# Shaping a nanobody against a CdiI immunity protein

The surface this nanobody covers is made of helices and their connecting loops, with acidic, polar and hydrophobic side chains lying close together. It belongs to a CdiI immunity protein domain-containing protein from Alteromonadales, and the sequence may represent just one domain.

Target sequence: MNRLQALNEIINFGSNLELAAIRIHEFPFDTDEELITINRHHVEKVLKMFISGEISDEQVEQWANFIEGREDLNYDVFGNLIYILANPVLEGKLSISKARKFLDAI

Starting nanobody: QVQLQESGGGLVQPGGSLRLSCSASGSSSFIFKMGWYRQALGKQRELVANINSGRLKTYIDSVKGRFTISRDNAKNMVYLQMNSLKPEDTAVYFCNARAFSYRRFGKSVDYWGQGTQVTVSS

Folding the sequences together gives this model.
């Protein structure tokens, strides 16, 4: 599994997520090279998975913190939403009602 | 394991300044967020400021404009510059590091320093 494959598995909550999470630490996270841009599909999938109960609010938080912590990911279009999801201590715990509102706004 | 070492606490007059430092060392290098929490006598530990590896900074409202968090990723150091200190800032300040669990995405581990006392007295 290469760097791009590991990034894609994590941002998409793919079937190889656990392997990708181990493998991603073999690659630098503070690089100048932006490899993937976070798009509407990435955000929609995560919010829908949370609403369906497939993933927890803690998994959404870690996903958002992962994205914020990687320089090889561009998330500028969704910067405010990803900040909110990464910071439940300040912005409140994610709820199904909030997630539905976020889905409507994107 | 991550070990955190704080320094820079002390006694200061109201309106004064202090700079806290925290170094992170150890074999687990999956730290994604570092920050400062504080605990006043008889109160629960509260967040003060966080910074991630991408240098995004967050603060509680009561310290915005007075405190600045910064990070040196190469050294795994985090700093808290505290200006315009008030008596209500008196607390033990704890460095925190949050790391991804090696085997379970969506789980995190919190590491804590021993704390450094900050006292602001009139």
């Amino acid at each position: 599994m290469n760097r791009l494959q590991a990034l894609n598995e994590i941002i998409n909550f793919g079937s190889n997520l656990e392997l990708a999470a181990i493998r991603i630490h073999e690659f630098p996270f503070d690089t100048d090279e932006e490899l993937i841009t976070i798009n509407r599909h990435h955000v929609e999938k995560v919010l829908k998975m949370f609403i369906s109960g497939e993933i927890s609010d803690e998994q959404v938080e870690q996903w958002a913190n992962f994205i914020e912590g990687r320089e090889d990911l561009n998330y500028d279009v969704f910067g405010n939403l990803i900040y909110i999801l990464a910071n439940p201590v300040l912005e409140g715990k994610l709820s199904i009602s909030k997630a539905r509102k976020f889905l409507d706004a994107i | 394991q991550v070990q955190l070492q704080e320094s820079g606490g002390g006694l200061v007059q109201p309106g004064g300044s202090l700079r806290l430092s925290c170094s992170a060392s150890g074999s687990s290098s999956f730290i994604f967020k570092m920050g400062w929490y504080r605990q006043a006598l008889g109160k629960q530990r509260e967040l003060v400021a966080n910074i991630n590896s991408g240098r995004l900074k967050t603060y509680i409202d009561s310290v915005k404009g007075r405190f600045t968090i910064s990070r040196d990723n190469a050294k795994n150091m985090v700093y808290l510059q505290m200006n315009s200190l008030k008596p209500e800032d008196t607390a033990v300040y704890f460095c925190n590091a949050r790391a991804f669990s090696y085997r379970r995405f969506g789980k995190s581990v919190d590491y804590w320093g021993q704390g450094t006392q900050v006292t602001v007295s009139s």

Structures and changes in binding are all computed, and none has been measured. Numbering runs sequentially along each chain instead of following an antibody scheme. Every substitution is made in the binder, on the best design so far, called the incumbent, and is judged against it.

## The three binding loops

Trial 1. What does F100->W/G106->R do in CDR3? The starting design has no reliable placement on the target, so neither old residue has contacts to describe.

Prediction: The pair is disfavored by the calculation and is dropped. The added bulk and charge leave the placement uncertain, so no contacts explain the result.

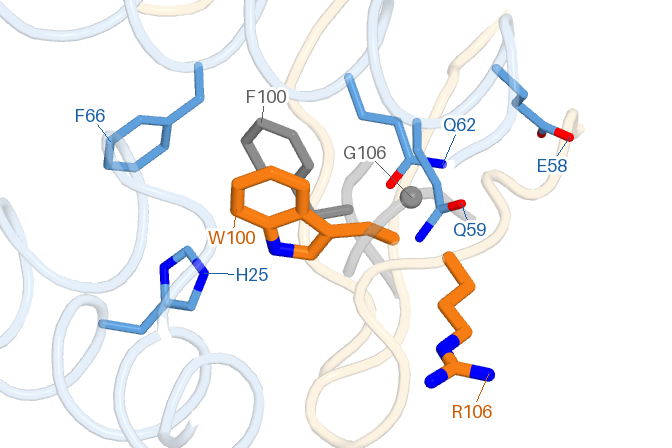
F100->W/G106->R near target H25, Q62 and F66, with old side chains in gray, new ones in orange and target residues in blue. The close-ups each come from a single predicted structure, whose polar contacts are dashed; only those that persist from model to model count as bonds in the text.

Trial 2. How does K33->Q, which removes a positive charge from CDR1, fare? The lysine's partners are likewise unknown at this stage.

Prediction: The variant ranks lower and still lacks a dependable pose. Losing a positive charge may be unhelpful against an acidic target.

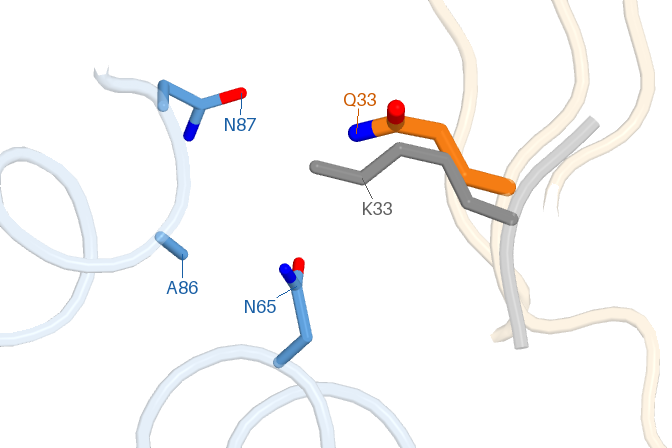
K33->Q with target N65, A86 and N87.

Trial 3. What follows from I31->M/R103->S, in CDR1 and CDR3? Neither original side chain can be assigned a contact.

Prediction: The modelled interface improves, and this design becomes the incumbent. A credible pose appears, in which S103 grazes target E18 and M31 has no consistent partner. Such sparse contacts do not explain the gain or show which substitution supplies it.

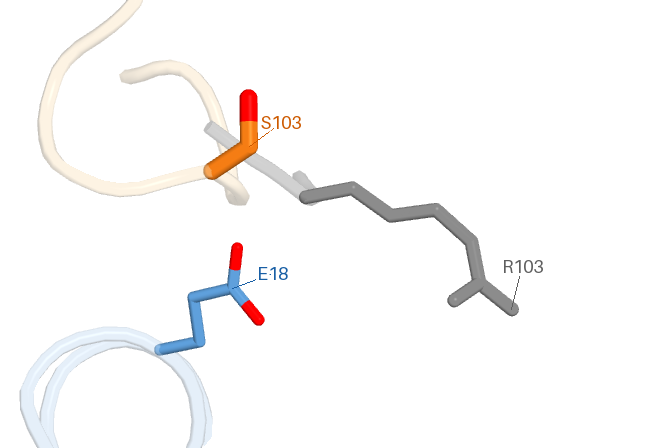
R103->S beside target E18.

Trial 4. What happens when R104->S/K107->S replaces two basic residues in CDR3? R104 lies against target L17 and E18, hydrogen bonds to the backbone of target F13, and uses its own backbone to bond to target Q59. K107 rests on target E58.

Prediction: Computed binding goes down, and the pose becomes uncertain again. Two short, neutral serines probably cannot replace long, positive side chains beside the target's glutamates.

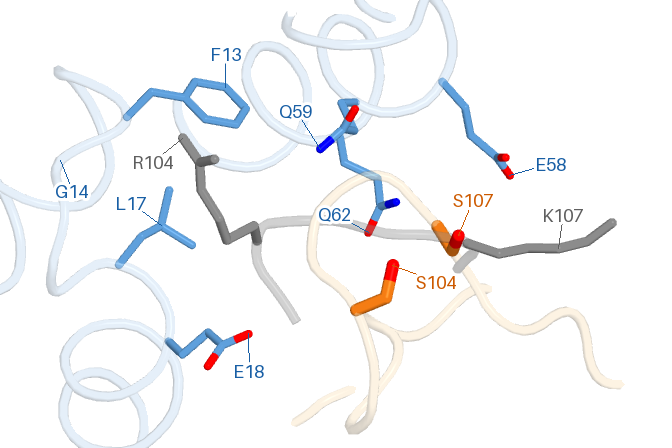
R104->S/K107->S with target F13, L17, E18, E58 and Q59.

Trial 5. What is the effect of Y59->L in CDR2, where the tyrosine has no lasting contact with the target?

Prediction: It is predicted to be damaging, and no trustworthy pose remains. Target contacts offer no explanation, though the tyrosine may support the nanobody's own structure.

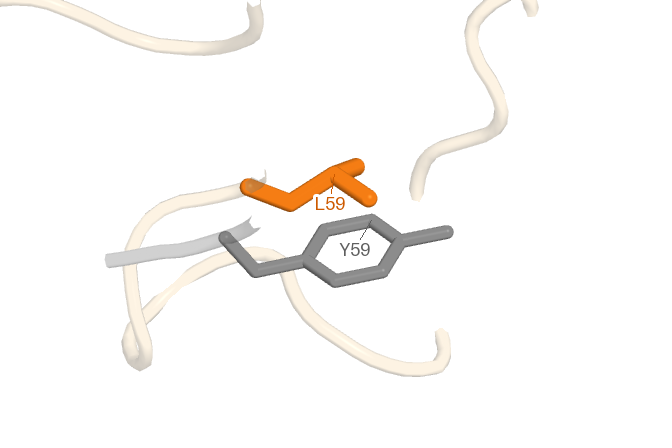
Y59->L, with no target residue close enough to be drawn.

Trial 6. How does Y102->M change CDR3? The tyrosine only skims target E18, A21 and I22.

Prediction: The variant ranks higher and is carried forward. M102 packs against target A21 and F66, suggesting that a flexible hydrophobic chain fits between these helices better than a rigid ring with a hydroxyl. Binder M31 also reaches target F66, while binder F100 trades that contact for target E61.

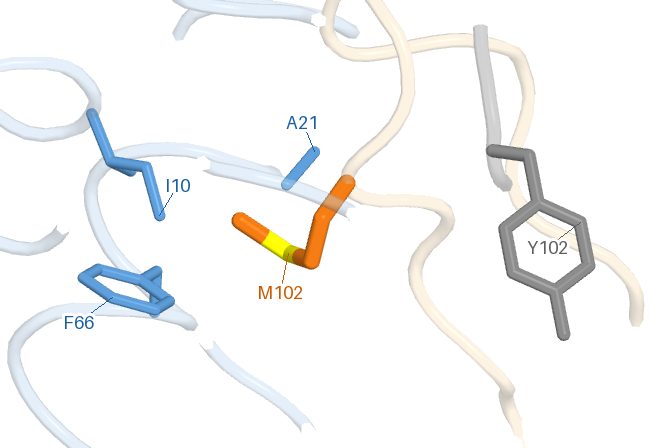
Y102->M among target I10, A21 and F66.

Trial 7. What comes of S103->E/S108->T in CDR3? S103 now hydrogen bonds to target E18, and S108 brushes target Q62.

Prediction: The modelled interface deteriorates sharply, with no reliable pose left. Placing a glutamate beside target E18 plausibly exchanges a hydrogen bond for repulsion, although T108 may share the blame.

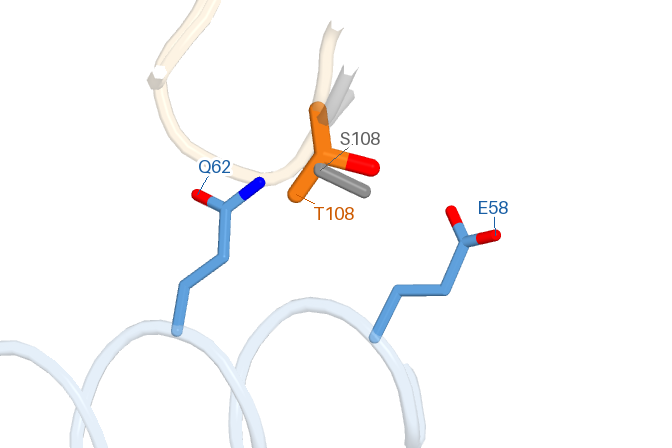
S108->T near target E58 and Q62.

## CDR2 and the edge of the site

Trial 8. What does trimming CDR2 with L56->A/T58->A do? L56 sits against target E68, and T58 against target Y83.

Prediction: Computed binding goes up by a wide margin, giving a new incumbent. Both alanines keep those partners. Binder N52 moves its hydrogen bonding from the backbone of target E68 to the side chain and backbone of target N65, and binder M31 gains target F29. Smaller side chains may let the loop settle more snugly, but their separate shares are unknown.

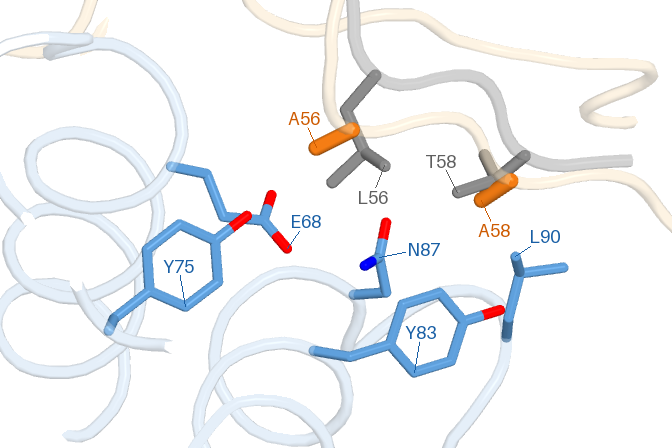
L56->A/T58->A with target E68, Y75, Y83, N87 and L90.

Trial 9. How does CDR2 respond to the branched side chains of S53->V/A58->I? S53 contacts target F29 and G69, hydrogen bonding to the G69 backbone and to target E71. A58 touches target Y83.

Prediction: The pair is strongly disfavored by the calculation. V53 keeps the packing but loses both hydrogen bonds, while I58 adds target N87 and L90. The binder shifts, and its M31 leaves target F29 and F66. The extra bulk seems to cost more than the new contacts repay.

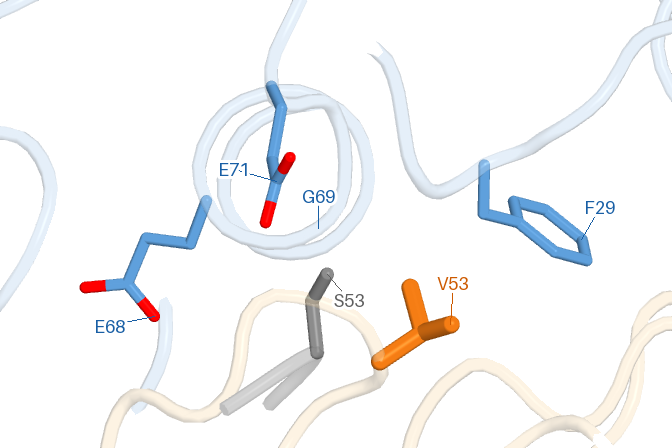
S53->V with target F29, E68, G69 and E71.

## Contacts along the target's helices and adjoining loops

Trial 10. What does F100->I do by itself? This CDR3 ring spans target E61, Q62 and N65.

Prediction: The variant ranks far lower. I100 retains only target Q62, the pose moves, and binder M31 loses target F29 and F66. In this setting, isoleucine apparently cannot cover the stretch of helix that the ring does.

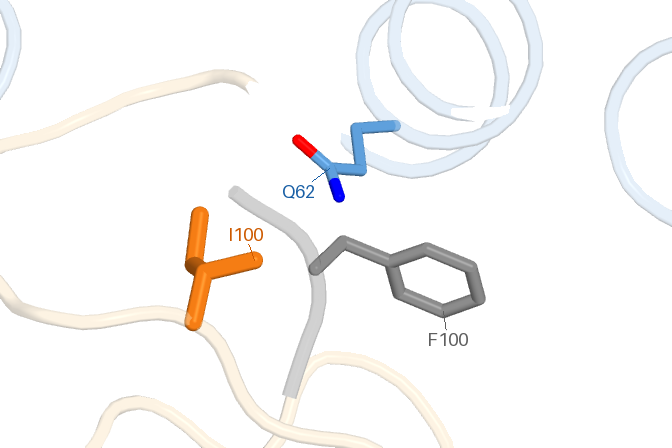
F100->I beside target Q62.

Trial 11. What is the result of S103->Q/R104->Y in CDR3? S103 hydrogen bonds to target E18, as does the backbone of R104. The arginine also lies on target L17 and bonds to the backbone of target F13.

Prediction: The change is predicted to be severely damaging. Q103 merely grazes target E18, Y104 just reaches target Q62, and the binder is displaced. Losing this cluster of hydrogen bonds is a likely cause.

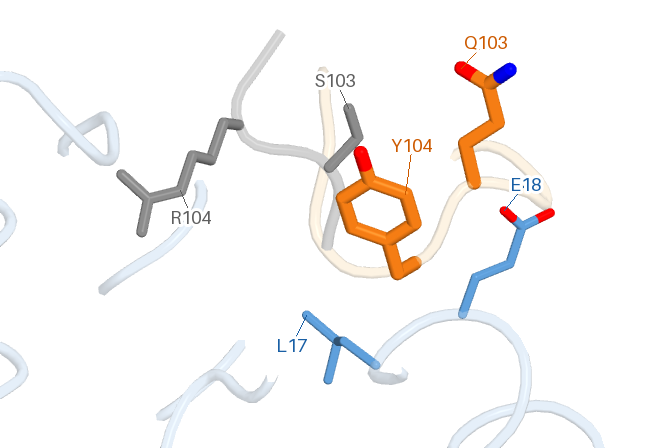
S103->Q/R104->Y near target L17 and E18.

Trial 12. How do the larger residues of F30->W/A56->Q fare? F30 in CDR1 leans on target H25, and A56 in CDR2 on target E68.

Prediction: Computed binding goes down. Both old contacts survive, W30 adds target F29, and Q56 hydrogen bonds to target Y75. However, binder N52 switches its bonds from target N65 to E68, hinting that the additions alter how CDR2 sits. More contacts need not mean a better fit.

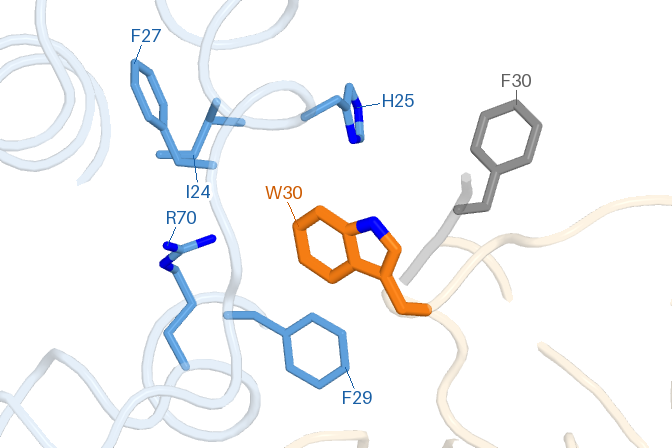
F30->W with target H25, F27, F29 and R70.

Trial 13. What happens with R55->G/S101->I? R55 in CDR2 hydrogen bonds to the backbone of target I67, E68, R70 and L73, and lies against target E71 and Y75. S101 in CDR3 lightly touches target Q62.

Prediction: The modelled interface deteriorates greatly. Neither new residue holds a contact, and the pose shifts. An arginine can donate hydrogen bonds to several backbone carbonyls at once, so its removal is the likelier cause, although it is not tested alone.

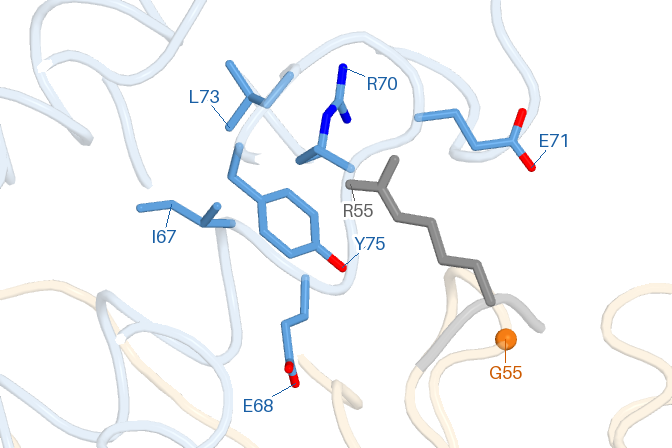
R55->G with target I67, E68, R70, E71, L73 and Y75.

Trial 14. What does A56->L/S103->R, a return to two starting residues, do? A56 contacts target E68, and S103 hydrogen bonds to target E18.

Prediction: This design ranks much lower. L56 still meets target E68, but R103 finds no stable partner, and binder N52 loses its bonds to target N65. Opposite charge alone evidently does not secure a contact with target E18, and both positions may have little spare room.

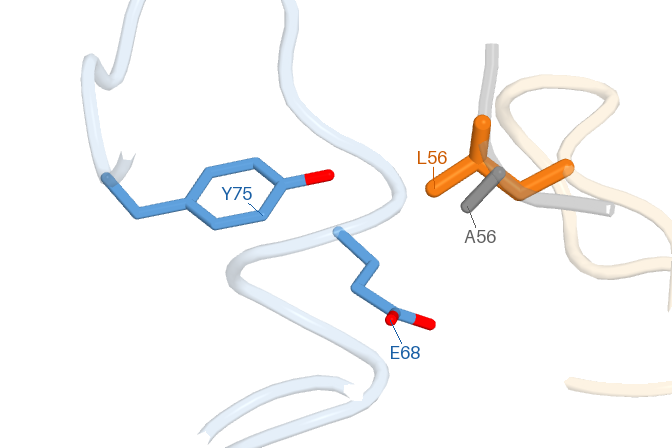
A56->L near target E68 and Y75.

Trial 15. How does G54->D/F100->I behave? G54 in CDR2 has no regular target contact, while F100 in CDR3 covers target E61, Q62 and N65.

Prediction: The combination is predicted to be advantageous and becomes the incumbent. I100 packs on target N65 and F66, and D54 only brushes target E71. Binder S29 gains target H25, and binder N52 adds a bond to target E68.

Since F100->I alone ranks far lower on the same incumbent, adding D54 is what reverses the result. Its slight contact does not explain why, but replacing a flexible glycine may reshape CDR2. D54 is not tested without I100.

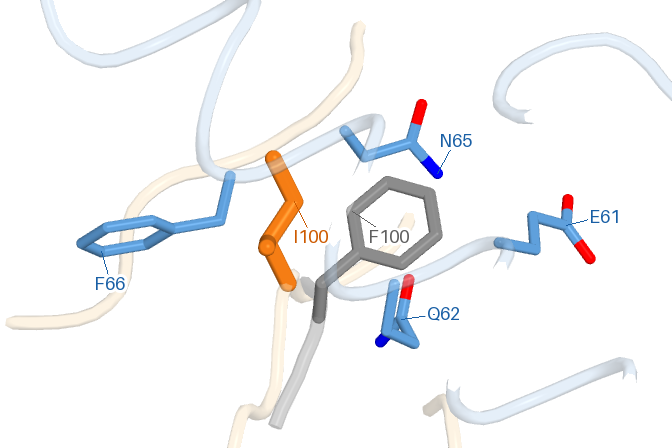
F100->I with target E61, Q62, N65 and F66.

## The polar contacts

Trial 16. What follows from R55->G/R104->S, which replaces arginines in CDR2 and CDR3? R55 bonds to the backbone of target I67, R70 and L73 and rests on target Y75. R104 now bonds to target E18 only through its own backbone.

Prediction: Computed binding goes down steeply, and the placement becomes unreliable. Serine could in principle keep the backbone bond, which points toward R55, though losing two positive charges may also matter.

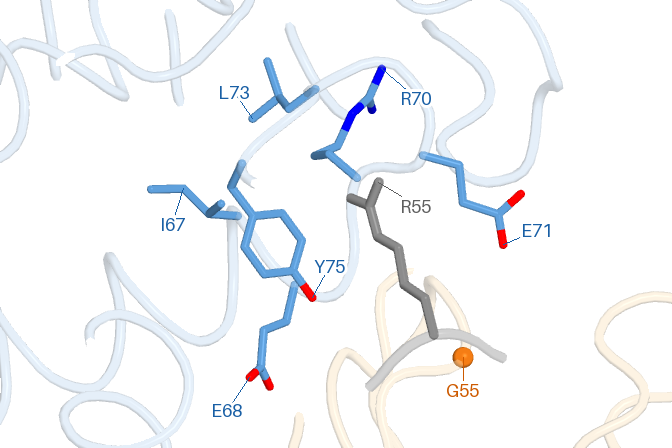
R55->G beside target I67, E68, R70, L73 and Y75.

Trial 17. What does the charge-preserving K33->R do in CDR1? K33 lies against target N65 and hydrogen bonds to it, to target N87 and to the backbone of target A86.

Prediction: The calculation heavily disfavors it. R33 only skims target N65, and the pose shifts, separating binder L47 from target V89 and binder S103 from target E18. Glutamine also ranks lower in trial 2, so the site seems to need lysine's compact charged tip.

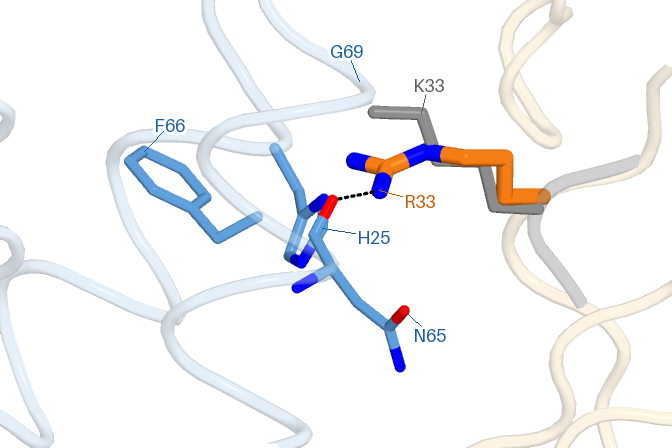
K33->R with target H25, N65, F66 and G69.

Trial 18. What is the effect of R55->E/F105->R? R55 in CDR2 holds its three target backbone partners and target Y75, while F105 in CDR3 lies on target E18.

Prediction: The variant falls far below the incumbent in the ranking. E55 makes no lasting contact, and R105 only grazes target E18 and Q59. Glutamate cannot donate hydrogen bonds to carbonyls as arginine does, which probably contributes, as may the lost ring.

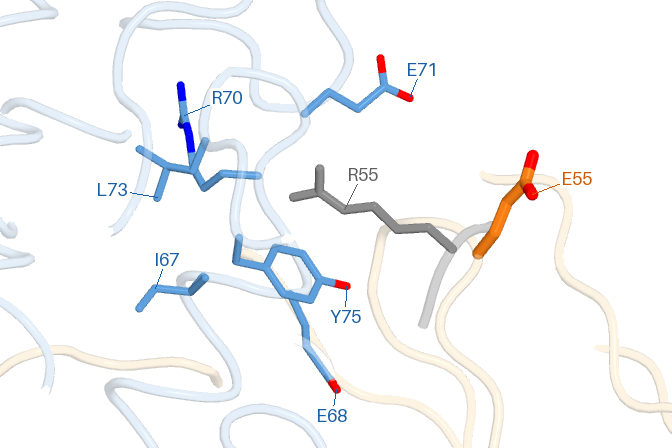
R55->E with target I67, E68, R70, L73 and Y75.

Trial 19. What does S53->A do in CDR2, where the serine now hydrogen bonds to the backbone of target E68?

Prediction: The modelled interface deteriorates, and the incumbent stays. A53 rests on target G69, while binder N52 and K33 lose some contacts with target N65. As with valine in trial 9, the missing hydroxyl is a plausible cause.

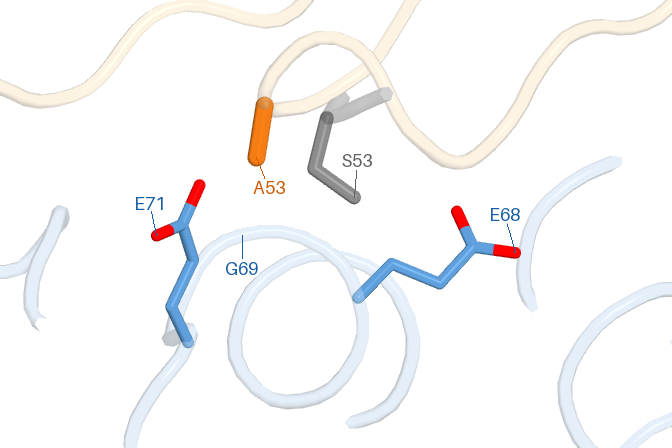
S53->A with target E68, G69 and E71.

## The whole interface

The best design comes from trial 15 and carries I31->M/G54->D/L56->A/T58->A/F100->I/Y102->M/R103->S. It ranks far higher than the start, and its predicted interface is confident.

Final nanobody: QVQLQESGGGLVQPGGSLRLSCSASGSSSFMFKMGWYRQALGKQRELVANINSDRAKAYIDSVKGRFTISRDNAKNMVYLQMNSLKPEDTAVYFCNARAISMSRFGKSVDYWGQGTQVTVSS

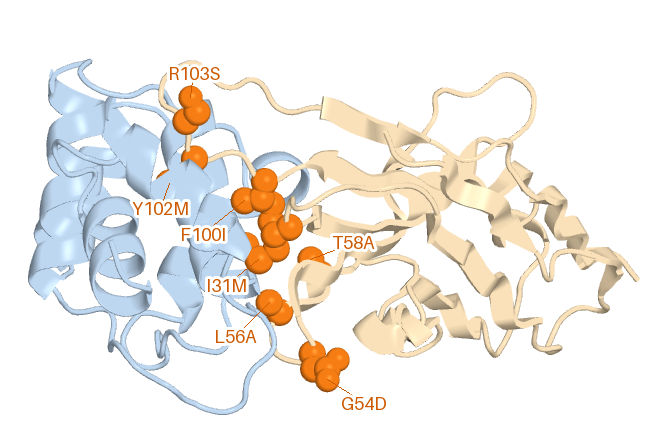
The final complex, with the target in pale blue, the binder in pale orange and side chains that differ from the start as orange spheres.

## What this target wants from a binder

The predictions favor flexible hydrophobic side chains around target F66. Binder M102 contacts it along with target I10, F13, Q62 and W63, and binder M31 reaches it alongside target F29, G69 and R70. Binder I100 joins them, but is favored only in the company of D54. At the margins, binder F30 covers target H25, and framework L47 covers target V89 and L90.

They also favor well-placed hydrogen bond donors. These are binder K33 for target N65, A86 and N87, binder N52 and S53 around target E68, binder R55 for the backbone of target I67, R70 and L73, and binder S103 for target E18, with R104 and F105 beside it. The evidence for R55, S103, R104 and F105 comes from paired substitutions.

The calculations advise against enlarging the binder's residues at 56, 58 and 103, removing its hydroxyl at 53 or its arginines at 55 and 104, swapping Y59 for leucine, and treating arginine as a stand-in for K33.